# Residue replacements in a minibinder for a Bdellovibrionales peptidase-domain protein

The target is a peptidase S24/S26A/S26B/S26C domain-containing protein from unclassified Bdellovibrionales, possibly a single domain of it.

Target sequence: MACGLFGIQEDHFESYQSLDERFIKNKTSTFFFEATGYSMEPMIFERDILIVDRAMTPVSGQIVVASVNGSFVCKTYIKKRDQVILRSENKKVKDLMVTGEIEMHLFGVVIGIYRKFPVFD

Starting binder: NDADVEPDASYQGPYEDLNDLSLLPQELASFADTIRFFRSILRRLLARRPRSPRRRRRLRRNIRANRRAIRITARAYIRVLRRYLAVLQ

Predicted complex (target, then binder):
């Protein structure tokens, strides 16, 4: 016999989960950014909305938002031994090795994106 | 070195409709920390002395972007703070 959870009569909302519920794990630490450049194409395009969690510490391979010398960037965070590399997924844009000459400040981990197309004209 | 993201001013946050007031202190702390992050970047930008017209234009863009980020975050902070204070009374 199913426990109380299965004994509850629930309205069926087959696909009515809000976008917040699908993407956001920590609402209190979640912020949104809009992509304005091309350094992460074809993964991320201009006008994509990035869902960023400030409470997460990135592991190698995760996408982050950071300030690099005062500019907000979105890059793949690569950590090898004691070295941090900020990788652009656009092959035409070079990786950035975070040396002592680079002022880098992590903002948060990108946990998702969404893209909205115009639907009228 | 060129900026490729900016804070999304259209996000008002699901927390404007949040009925669980126990999360408000955490949200306020998160906004305050985020304002401090942007202010620290802005402080460093304001201390720079660009040596070329190109570097000067980039600096002004970055200053505007950080000031906008602070403004967006502060508006959200004040909105949530007002709700929190109203509940405590």
């Amino acid at each position: 016999m199913a426990c109380g959870l299965f004994g509850i009569q629930e309205d069926h909302f087959e696909s009515y989960q809000s976008l917040d519920e699908r993407f956001i794990k920590n609402k209190t630490s979640t912020f949104f950014f809009e992509a304005t450049g091309y350094s992460m194409e074809p993964m991320i395009f201009e006008r994509d909305i990035l869902i960023v969690d400030r409470a997460m510490t990135p592991v190698s391979g995760q996408i982050v938002v950071a300030s690099v010398n005062g500019s907000f960037v979105c890059k793949t965070y690569i950590k090898k031994r004691d070295q941090v590399i900020l990788r652009s997924e656009n092959k035409k844009v070079k990786d950035l090795m975070v040396t002592g000459e680079i002022e880098m400040h992590l903002f948060g981990v990108v946990i998702g994106i969404y893209r909205k197309f115009p639907v009228f004209d | 070195n060129d900026a490729d993201v900016e804070p999304d001013a259209s996000y008002q946050g699901p927390y404007e409709d949040l009925n669980d007031l126990s999360l408000l202190p955490q949200e306020l702390a998160s906004f305050a920390d985020t304002i401090r992050f942007f202010r620290s970047i802005l402080r460093r930008l304001l201390a720079r002395r660009p040596r070329s017209p190109r570097r000067r234009r980039r600096l002004r863009r970055n200053i505007r972007a950080n000031r906008r980020a602070i403004r967006i975050t502060a508006r959200a902070y004040i909105r949530v703070l007002r709700r929190y204070l109203a509940v405590l009374q």

Every structure and binding outcome described here was predicted by computer rather than measured.

## Ile41→Phe

Ile41, in the binder's first helix, lay against the target's Ser67 and His105. With Phe there, the modelled interaction became much weaker. The ring kept Ser67 but traded His105 for Gly70, and several contacts elsewhere disappeared. The site probably had too little room for it. The starting design remained the template, the best design so far and the basis for the next variant.

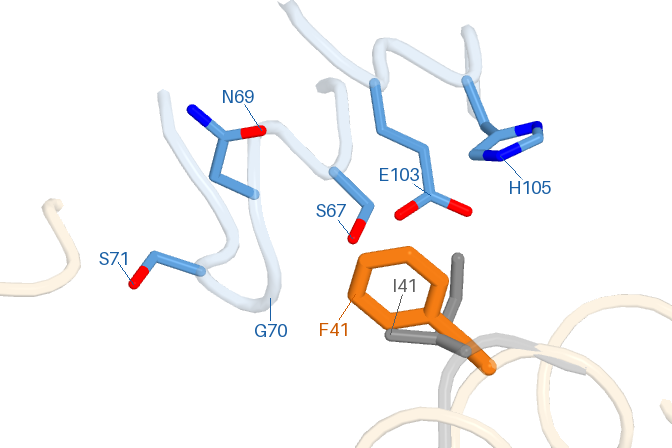
Ile41→Phe near the target's Ser67, Gly70 and His105, with the old side chain gray, the new one orange and target residues blue. Each close-up shows one of several predicted models, with close polar atoms joined by dashes; the text goes by what most predictions agree on, which may be fewer bonds.

## Leu45→Met

One turn along, the binder's Leu45 rested on the target's Gly70. The Met variant came out behind in the prediction. It still reached Gly70, although binder Arg44 stopped packing against target Glu103. Branched Leu may cover the exposed backbone of a glycine better than flexible Met.

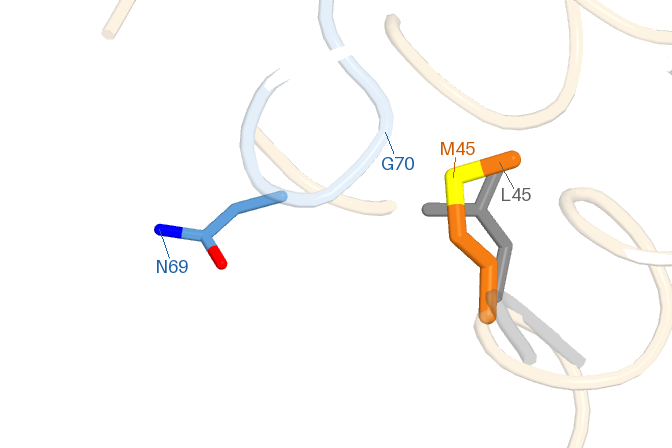
Leu45→Met beside the target's Asn69 and Gly70.

## Arg44→Lys

The binder's Arg44 formed a salt bridge with the target's Glu103. Lys scored about level with it, so the template stayed. A hydrogen bond to target His105 replaced the bridge, suggesting that this particular charge pair was dispensable.

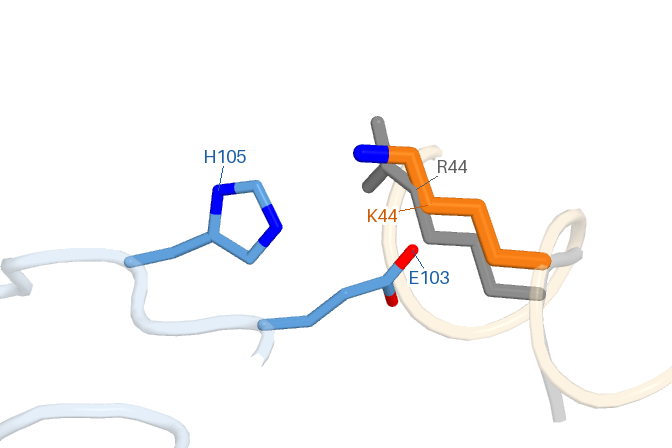
Arg44→Lys with the target's Glu103 and His105.

## Glu27→Asp

Glu27, early in the binder's first helix, touched the target's Thr28. The modelled interaction got stronger with Asp, and this variant became the template. Asp27 kept the contact and added a hydrogen bond to Thr28, perhaps because the shorter side chain placed its carboxylate better. Binder Tyr11 and Pro14 also gained contacts, with target Asp20 and Lys27 respectively, so the benefit may not have been wholly local.

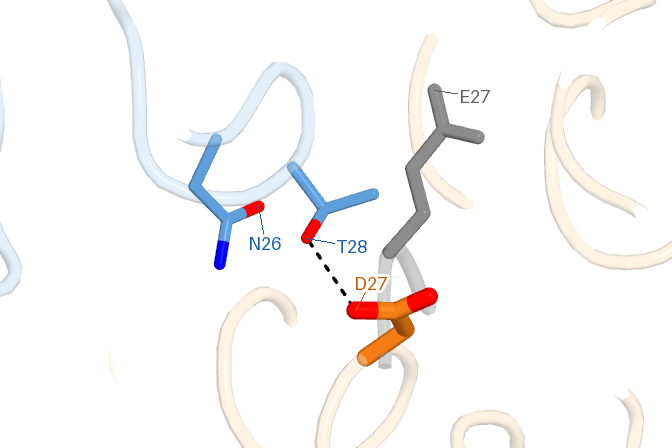
Glu27→Asp near the target's Asn26 and Thr28.

## Arg48→Lys

From the loop after that helix, binder Arg48 hydrogen-bonded to the backbone of target Asn69. The prediction was essentially unchanged with Lys, which was not kept. It made the same bond, as might be expected of another long, positively charged donor.

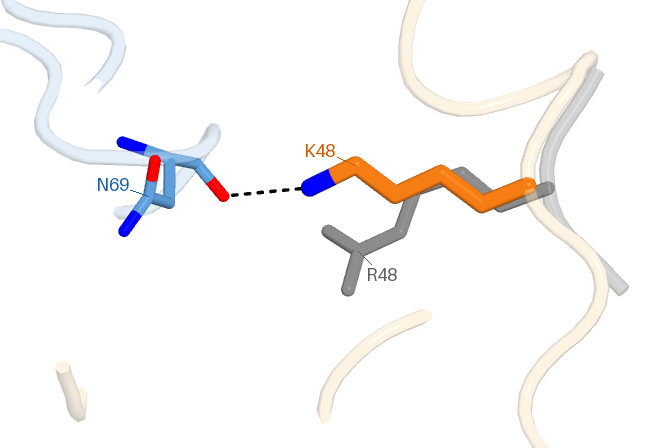
Arg48→Lys beside the target's Asn69.

## Asp17→Asn

The binder's loop residue Asp17 made a salt bridge with the target's Lys27. The Asn variant came out neither ahead nor behind. Its neutral amide only grazed Lys27, so the bridge apparently contributed little, as is common for charge pairs exposed to water.

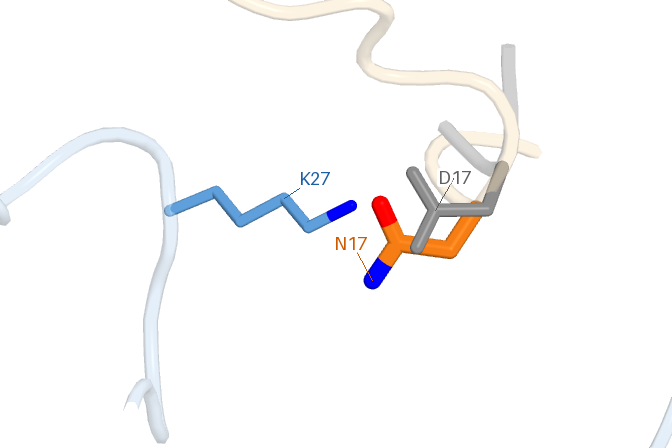
Asp17→Asn with the target's Lys27.

## Phe37→Trp

Phe37, in the binder's first helix, sat against the target's Arg54, His105, Leu106 and Phe107. Trp left the modelled interaction about as strong, and Phe was retained. The larger ring also reached target Ser67 and Phe72 and hydrogen-bonded to the Leu106 backbone. Lost hydrogen bonds from binder Pro14 and Arg44 may have offset these gains.

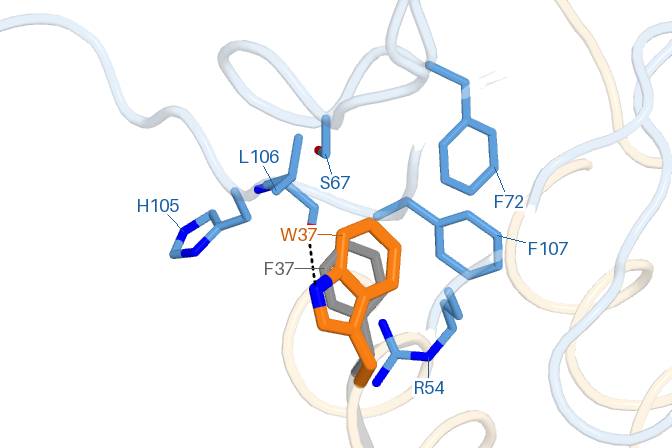
Phe37→Trp among the target's Arg54, Ser67, Phe72, His105, Leu106 and Phe107.

## Asp8→Trp + Arg44→Thr

Binder Asp8 paired its backbone with target Phe32, touched Phe33 and lay near the like charge of Glu34. Binder Arg44 engaged target Glu103 and His105. By the score, the variant was on a par with the template. Trp8 kept the pairing and spread onto target Glu34 and Ile49, while Thr44 hardly reached Glu103. Either the effects cancelled or both were small.

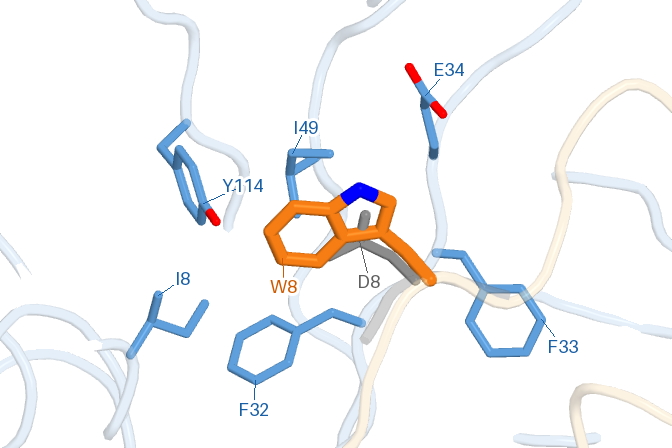
Asp8→Trp near the target's Phe32, Phe33, Glu34 and Ile49.

## Ile41→Val + Thr73→Ser

The binder's Ile41 contacted target Ser67, and Thr73, in its second helix, contacted target Phe31. Shortening both weakened the modelled interaction. Val41 met target Phe72 instead, Ser73 all but lost Phe31, and binder Phe37 left target Arg54. Each replacement removed a methyl group and may have loosened the packing, but their effects could not be separated.

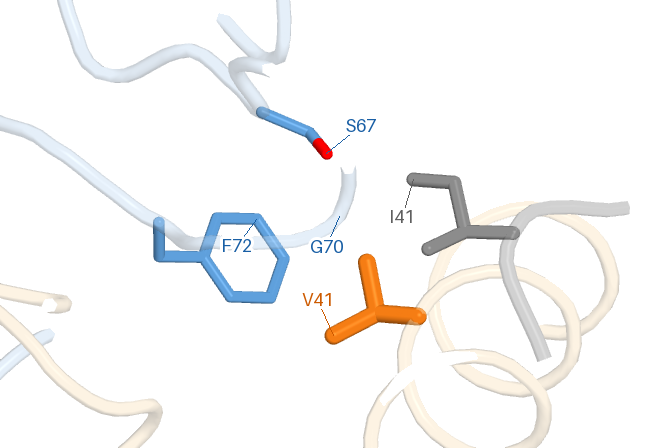
Ile41→Val with the target's Ser67, Gly70 and Phe72.

## Asp8→Gln + Tyr15→Pro

Binder Asp8 lay along target Phe32 and Phe33, close to Glu34, and binder Tyr15 leaned on target Lys27. The prediction hardly moved. Gln8 turned a likely repulsion from Glu34 into a hydrogen bond, whereas Pro15 made no lasting contact. Binder Asp27 also lost its hydrogen bond to target Thr28, so gains and losses may have balanced.

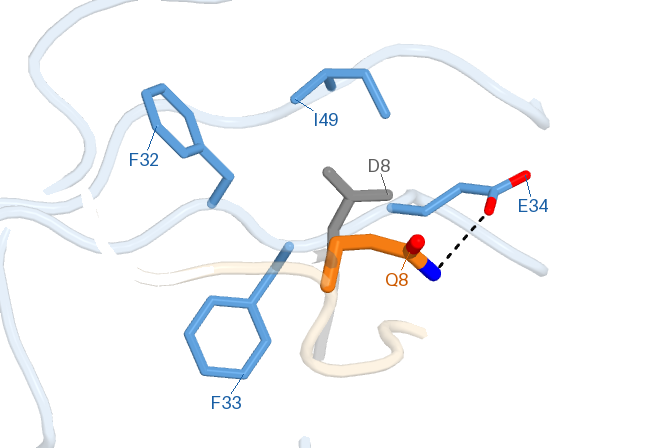
Asp8→Gln beside the target's Phe32, Phe33 and Glu34.

## Glu6→Gln + Arg58→Ser

The binder's Glu6 paired its backbone with target Glu34 and touched Thr36, while its Arg58 just brushed target Ser71. This variant was inferior by the score. Gln6 added a hydrogen bond to Glu34 and Ser58 was out of contact, while binder Tyr11 lost target Phe32. These changes did not clearly explain the decline or single out either replacement.

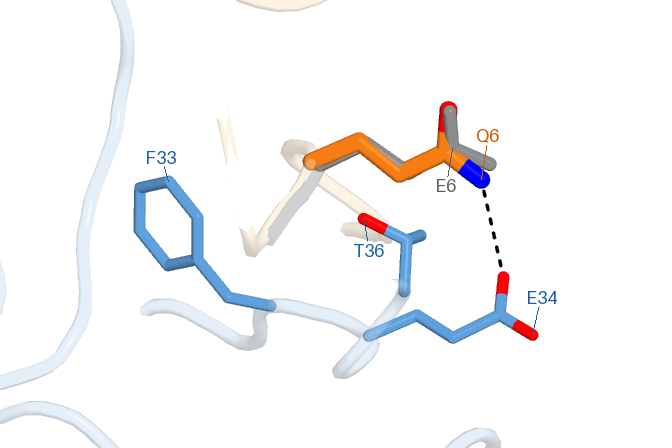
Glu6→Gln near the target's Phe33, Glu34 and Thr36.

## Asp8→Trp + Ser10→Met

Binder Asp8 again started beside target Phe32 and Phe33, and binder Ser10 hydrogen-bonded to target Tyr114. The variant came out level in the prediction and was not kept. Trp8 reached target Glu34 and Ile49, and Met10 exchanged the hydrogen bond for contact with target Ser29 and Phe31. Extra nonpolar surface here seemed to offer no net benefit.

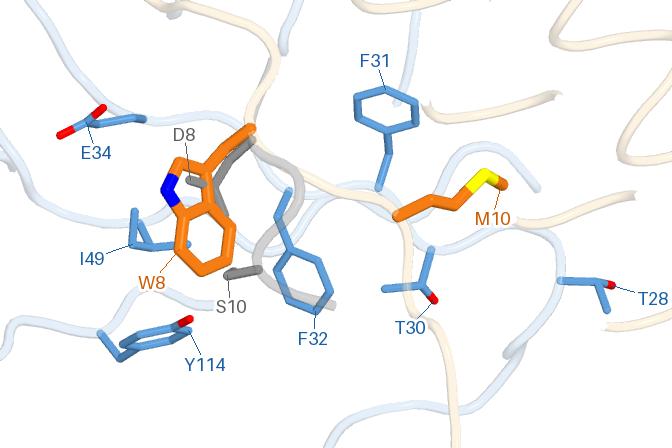
Asp8→Trp + Ser10→Met with the target's Phe31, Phe32, Glu34, Ile49 and Tyr114.

## Phe38→Tyr + Ile41→Phe

The binder's Phe38 nestled against target Phe72 and Phe107, and its Ile41 against Ser67. The pair of replacements fell far behind in the prediction. Tyr38 kept both aromatic partners, but Phe41 left Ser67 for target Gly70, Ser71 and Phe72. Phe41 alone had been very costly earlier, making it the likelier cause and leaving the effect of Tyr38 unknown.

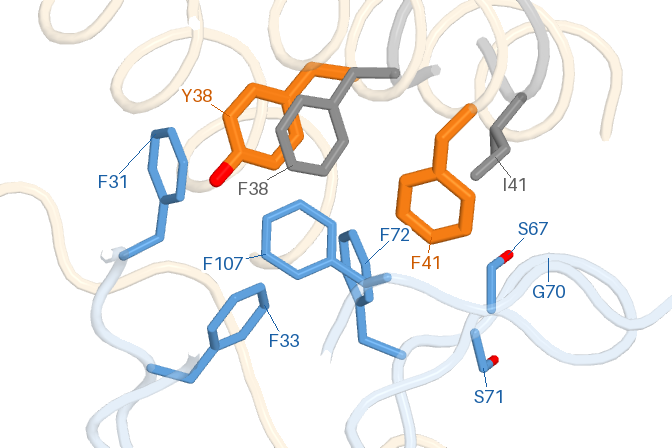
Phe38→Tyr + Ile41→Phe among the target's Ser67, Gly70, Ser71, Phe72 and Phe107.

## Ala9→Val + Leu18→Ile

Binder Ala9 had no persistent target contact, and binder Leu18 only skimmed target Thr28. This variant was superior by the score and became the template, carrying Asp27 with it.

The binding pose shifted. Val9 settled against target Phe33, Phe72, Val73 and Cys74, roughly where binder Val5 had been, and its backbone bonded to Thr36. Val5 moved to target Val68 and Ser71, and binder Asp8 took over from Asp4 at target Ser39 and Lys75. Ile18 lay against target Lys27 and Thr28.

In effect, the binder's N-terminal segment slid along the target by four residues. Val suits both strands and nonpolar pockets, so it may have favored this alignment, but neither replacement was tested alone.

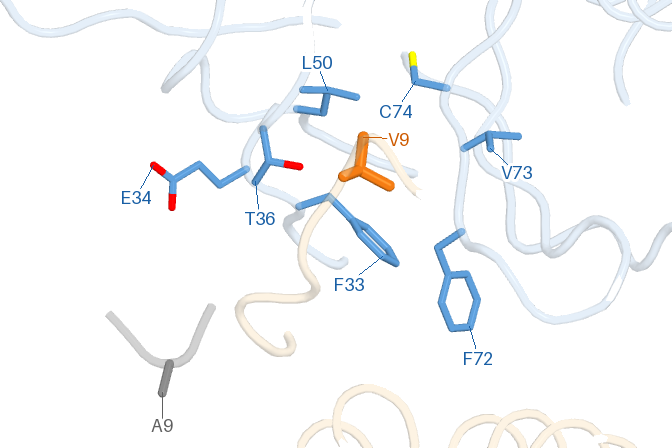
Ala9→Val near the target's Phe33, Thr36, Phe72, Val73 and Cys74, with the old binder laid onto the new pose.

## Asp33→Glu

Asp33, in the binder's first helix, formed a salt bridge with target Arg54. Glu made no real difference to the modelled interaction, and Asp stayed. The bridge persisted, presumably because the flexible Arg could accommodate either length.

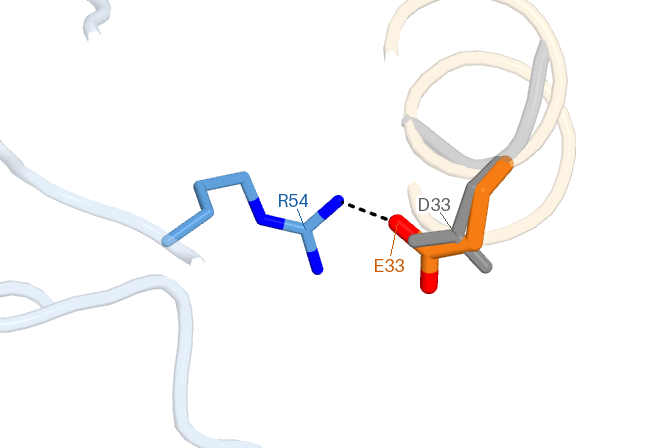
Asp33→Glu with the target's Arg54.

## Phe37→Leu + Arg48→Glu

Binder Phe37 spanned target Arg54, Phe72 and His105 through Phe107, while binder Arg48 touched target Asn69 and formed a salt bridge with Glu103. The variant scored much like the template. Leu37 held only His105 and Phe107, and Glu48 lost contact. A smaller nonpolar residue apparently sufficed at 37, although new contacts from binder Asp17 and Leu23 to target Lys27 may have compensated.

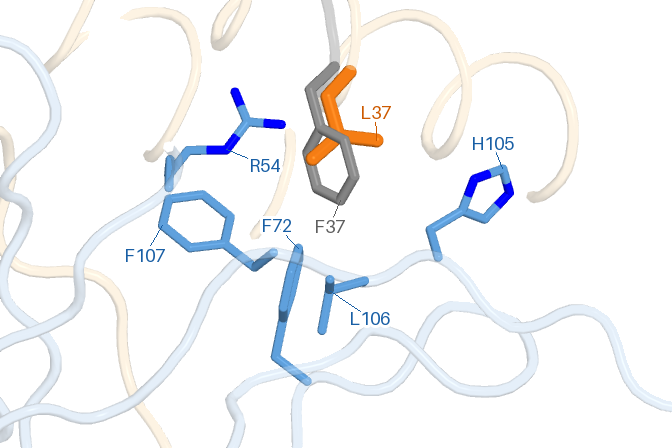
Phe37→Leu among the target's Arg54, Phe72, His105, Leu106 and Phe107.

## Tyr15→Leu + Asn66→Gln

In the shifted pose, binder Tyr15 hydrogen-bonded to target Asp20 and lay among Ile24, Lys27, Thr30 and Phe32. Binder Asn66 touched target Phe72. Predicted binding stayed about the same. Leu15 lost Asp20 but retained the other partners, and Gln66 still met Phe72. Nonpolar packing at 15 probably mattered more than the hydroxyl.

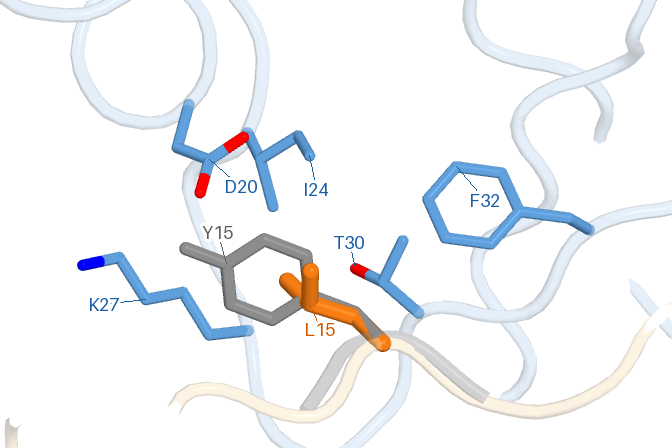
Tyr15→Leu with the target's Asp20, Ile24, Lys27, Thr30 and Phe32.

## Tyr15→Arg + Thr34→Lys

Binder Tyr15 occupied that same site, and binder Thr34 sat against target Phe31, Phe107 and Arg54, hydrogen-bonding to the last. The modelled interaction got weaker. Arg15 lost target Asp20 and Ile24, and Lys34 bonded to the Phe107 backbone instead of Arg54. Each brought positive charge near a positive target residue, Lys27 or Arg54, so either could have been responsible.

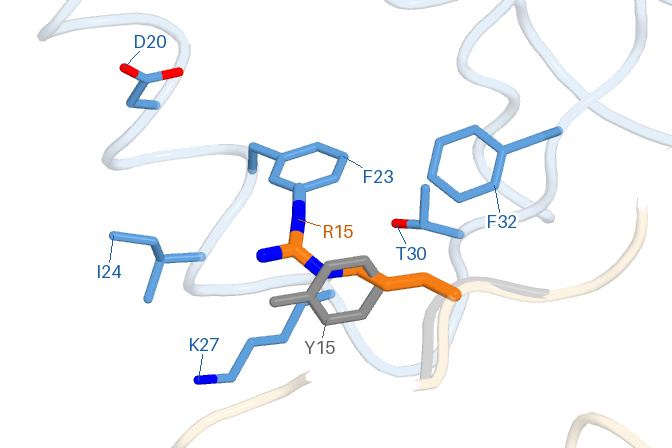
Tyr15→Arg near the target's Asp20, Ile24, Lys27 and Phe32.

## Leu23→Tyr + Phe37→Asn

Binder Leu23 had only marginal contact with target Thr28, whereas binder Phe37 covered the patch around target His105 and Phe107. The variant was far inferior by the score, and it adopted a different pose. Tyr23 scarcely reached target Asn26, and Asn37 kept only His105. Since Trp and Leu had been tolerated at 37, a small polar residue there was the likelier cause, though Tyr23 may have contributed.

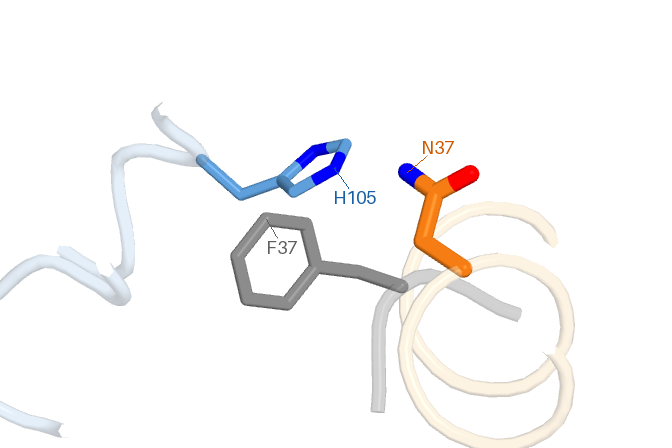
Phe37→Asn beside the target's His105, with the old binder laid onto the new pose.

## What the target wants from a binder

The best design carried Glu27→Asp + Ala9→Val + Leu18→Ile. It came out far ahead of the starting design in the prediction, and its interface was modelled with confidence.

Final binder: NDADVEPDVSYQGPYEDINDLSLLPQDLASFADTIRFFRSILRRLLARRPRSPRRRRRLRRNIRANRRAIRITARAYIRVLRRYLAVLQ

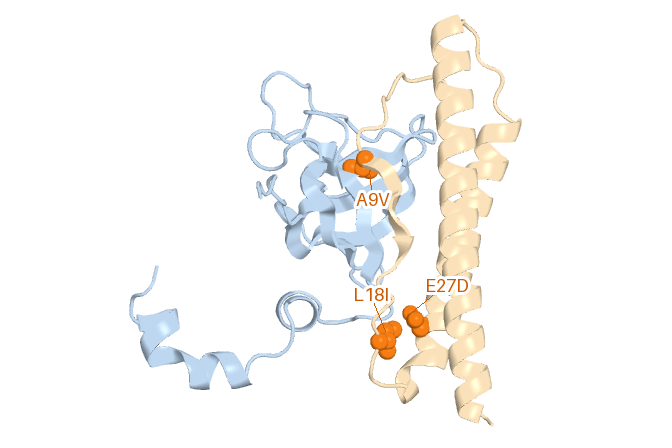
The whole final complex, with the target pale blue, the binder pale orange and side chains that differ from the start as orange spheres.

The predictions favor a binder strand paired with the target's Phe32 to Glu34. In the best design, binder Val9 filled the nonpolar site by target Phe33 and Phe72, with binder Asp8 facing target Lys75. Beyond the strand, they favor Tyr or Leu at binder position 15, Ile18 alongside Val9, and Asp over Glu at 27 for the region around target Lys27 and Thr28.

On the binder's first helix, they favor a sizeable nonpolar residue at 37, with Phe38 beside it on the target's Phe72 and Phe107. Ile at 41 and Leu at 45 best suited the surface around target Ser67 and Gly70. An acid at binder position 33 maintained the bridge to target Arg54, while the outlying Arg44 and Arg48 tolerated change.

The clearest things to avoid, by these predictions, are Phe at binder position 41 and Met at 45. Asn37, Val41, Arg15 and Lys34 are also suspect, though each appeared only alongside another replacement. Extra contacts alone did not reliably improve predicted binding.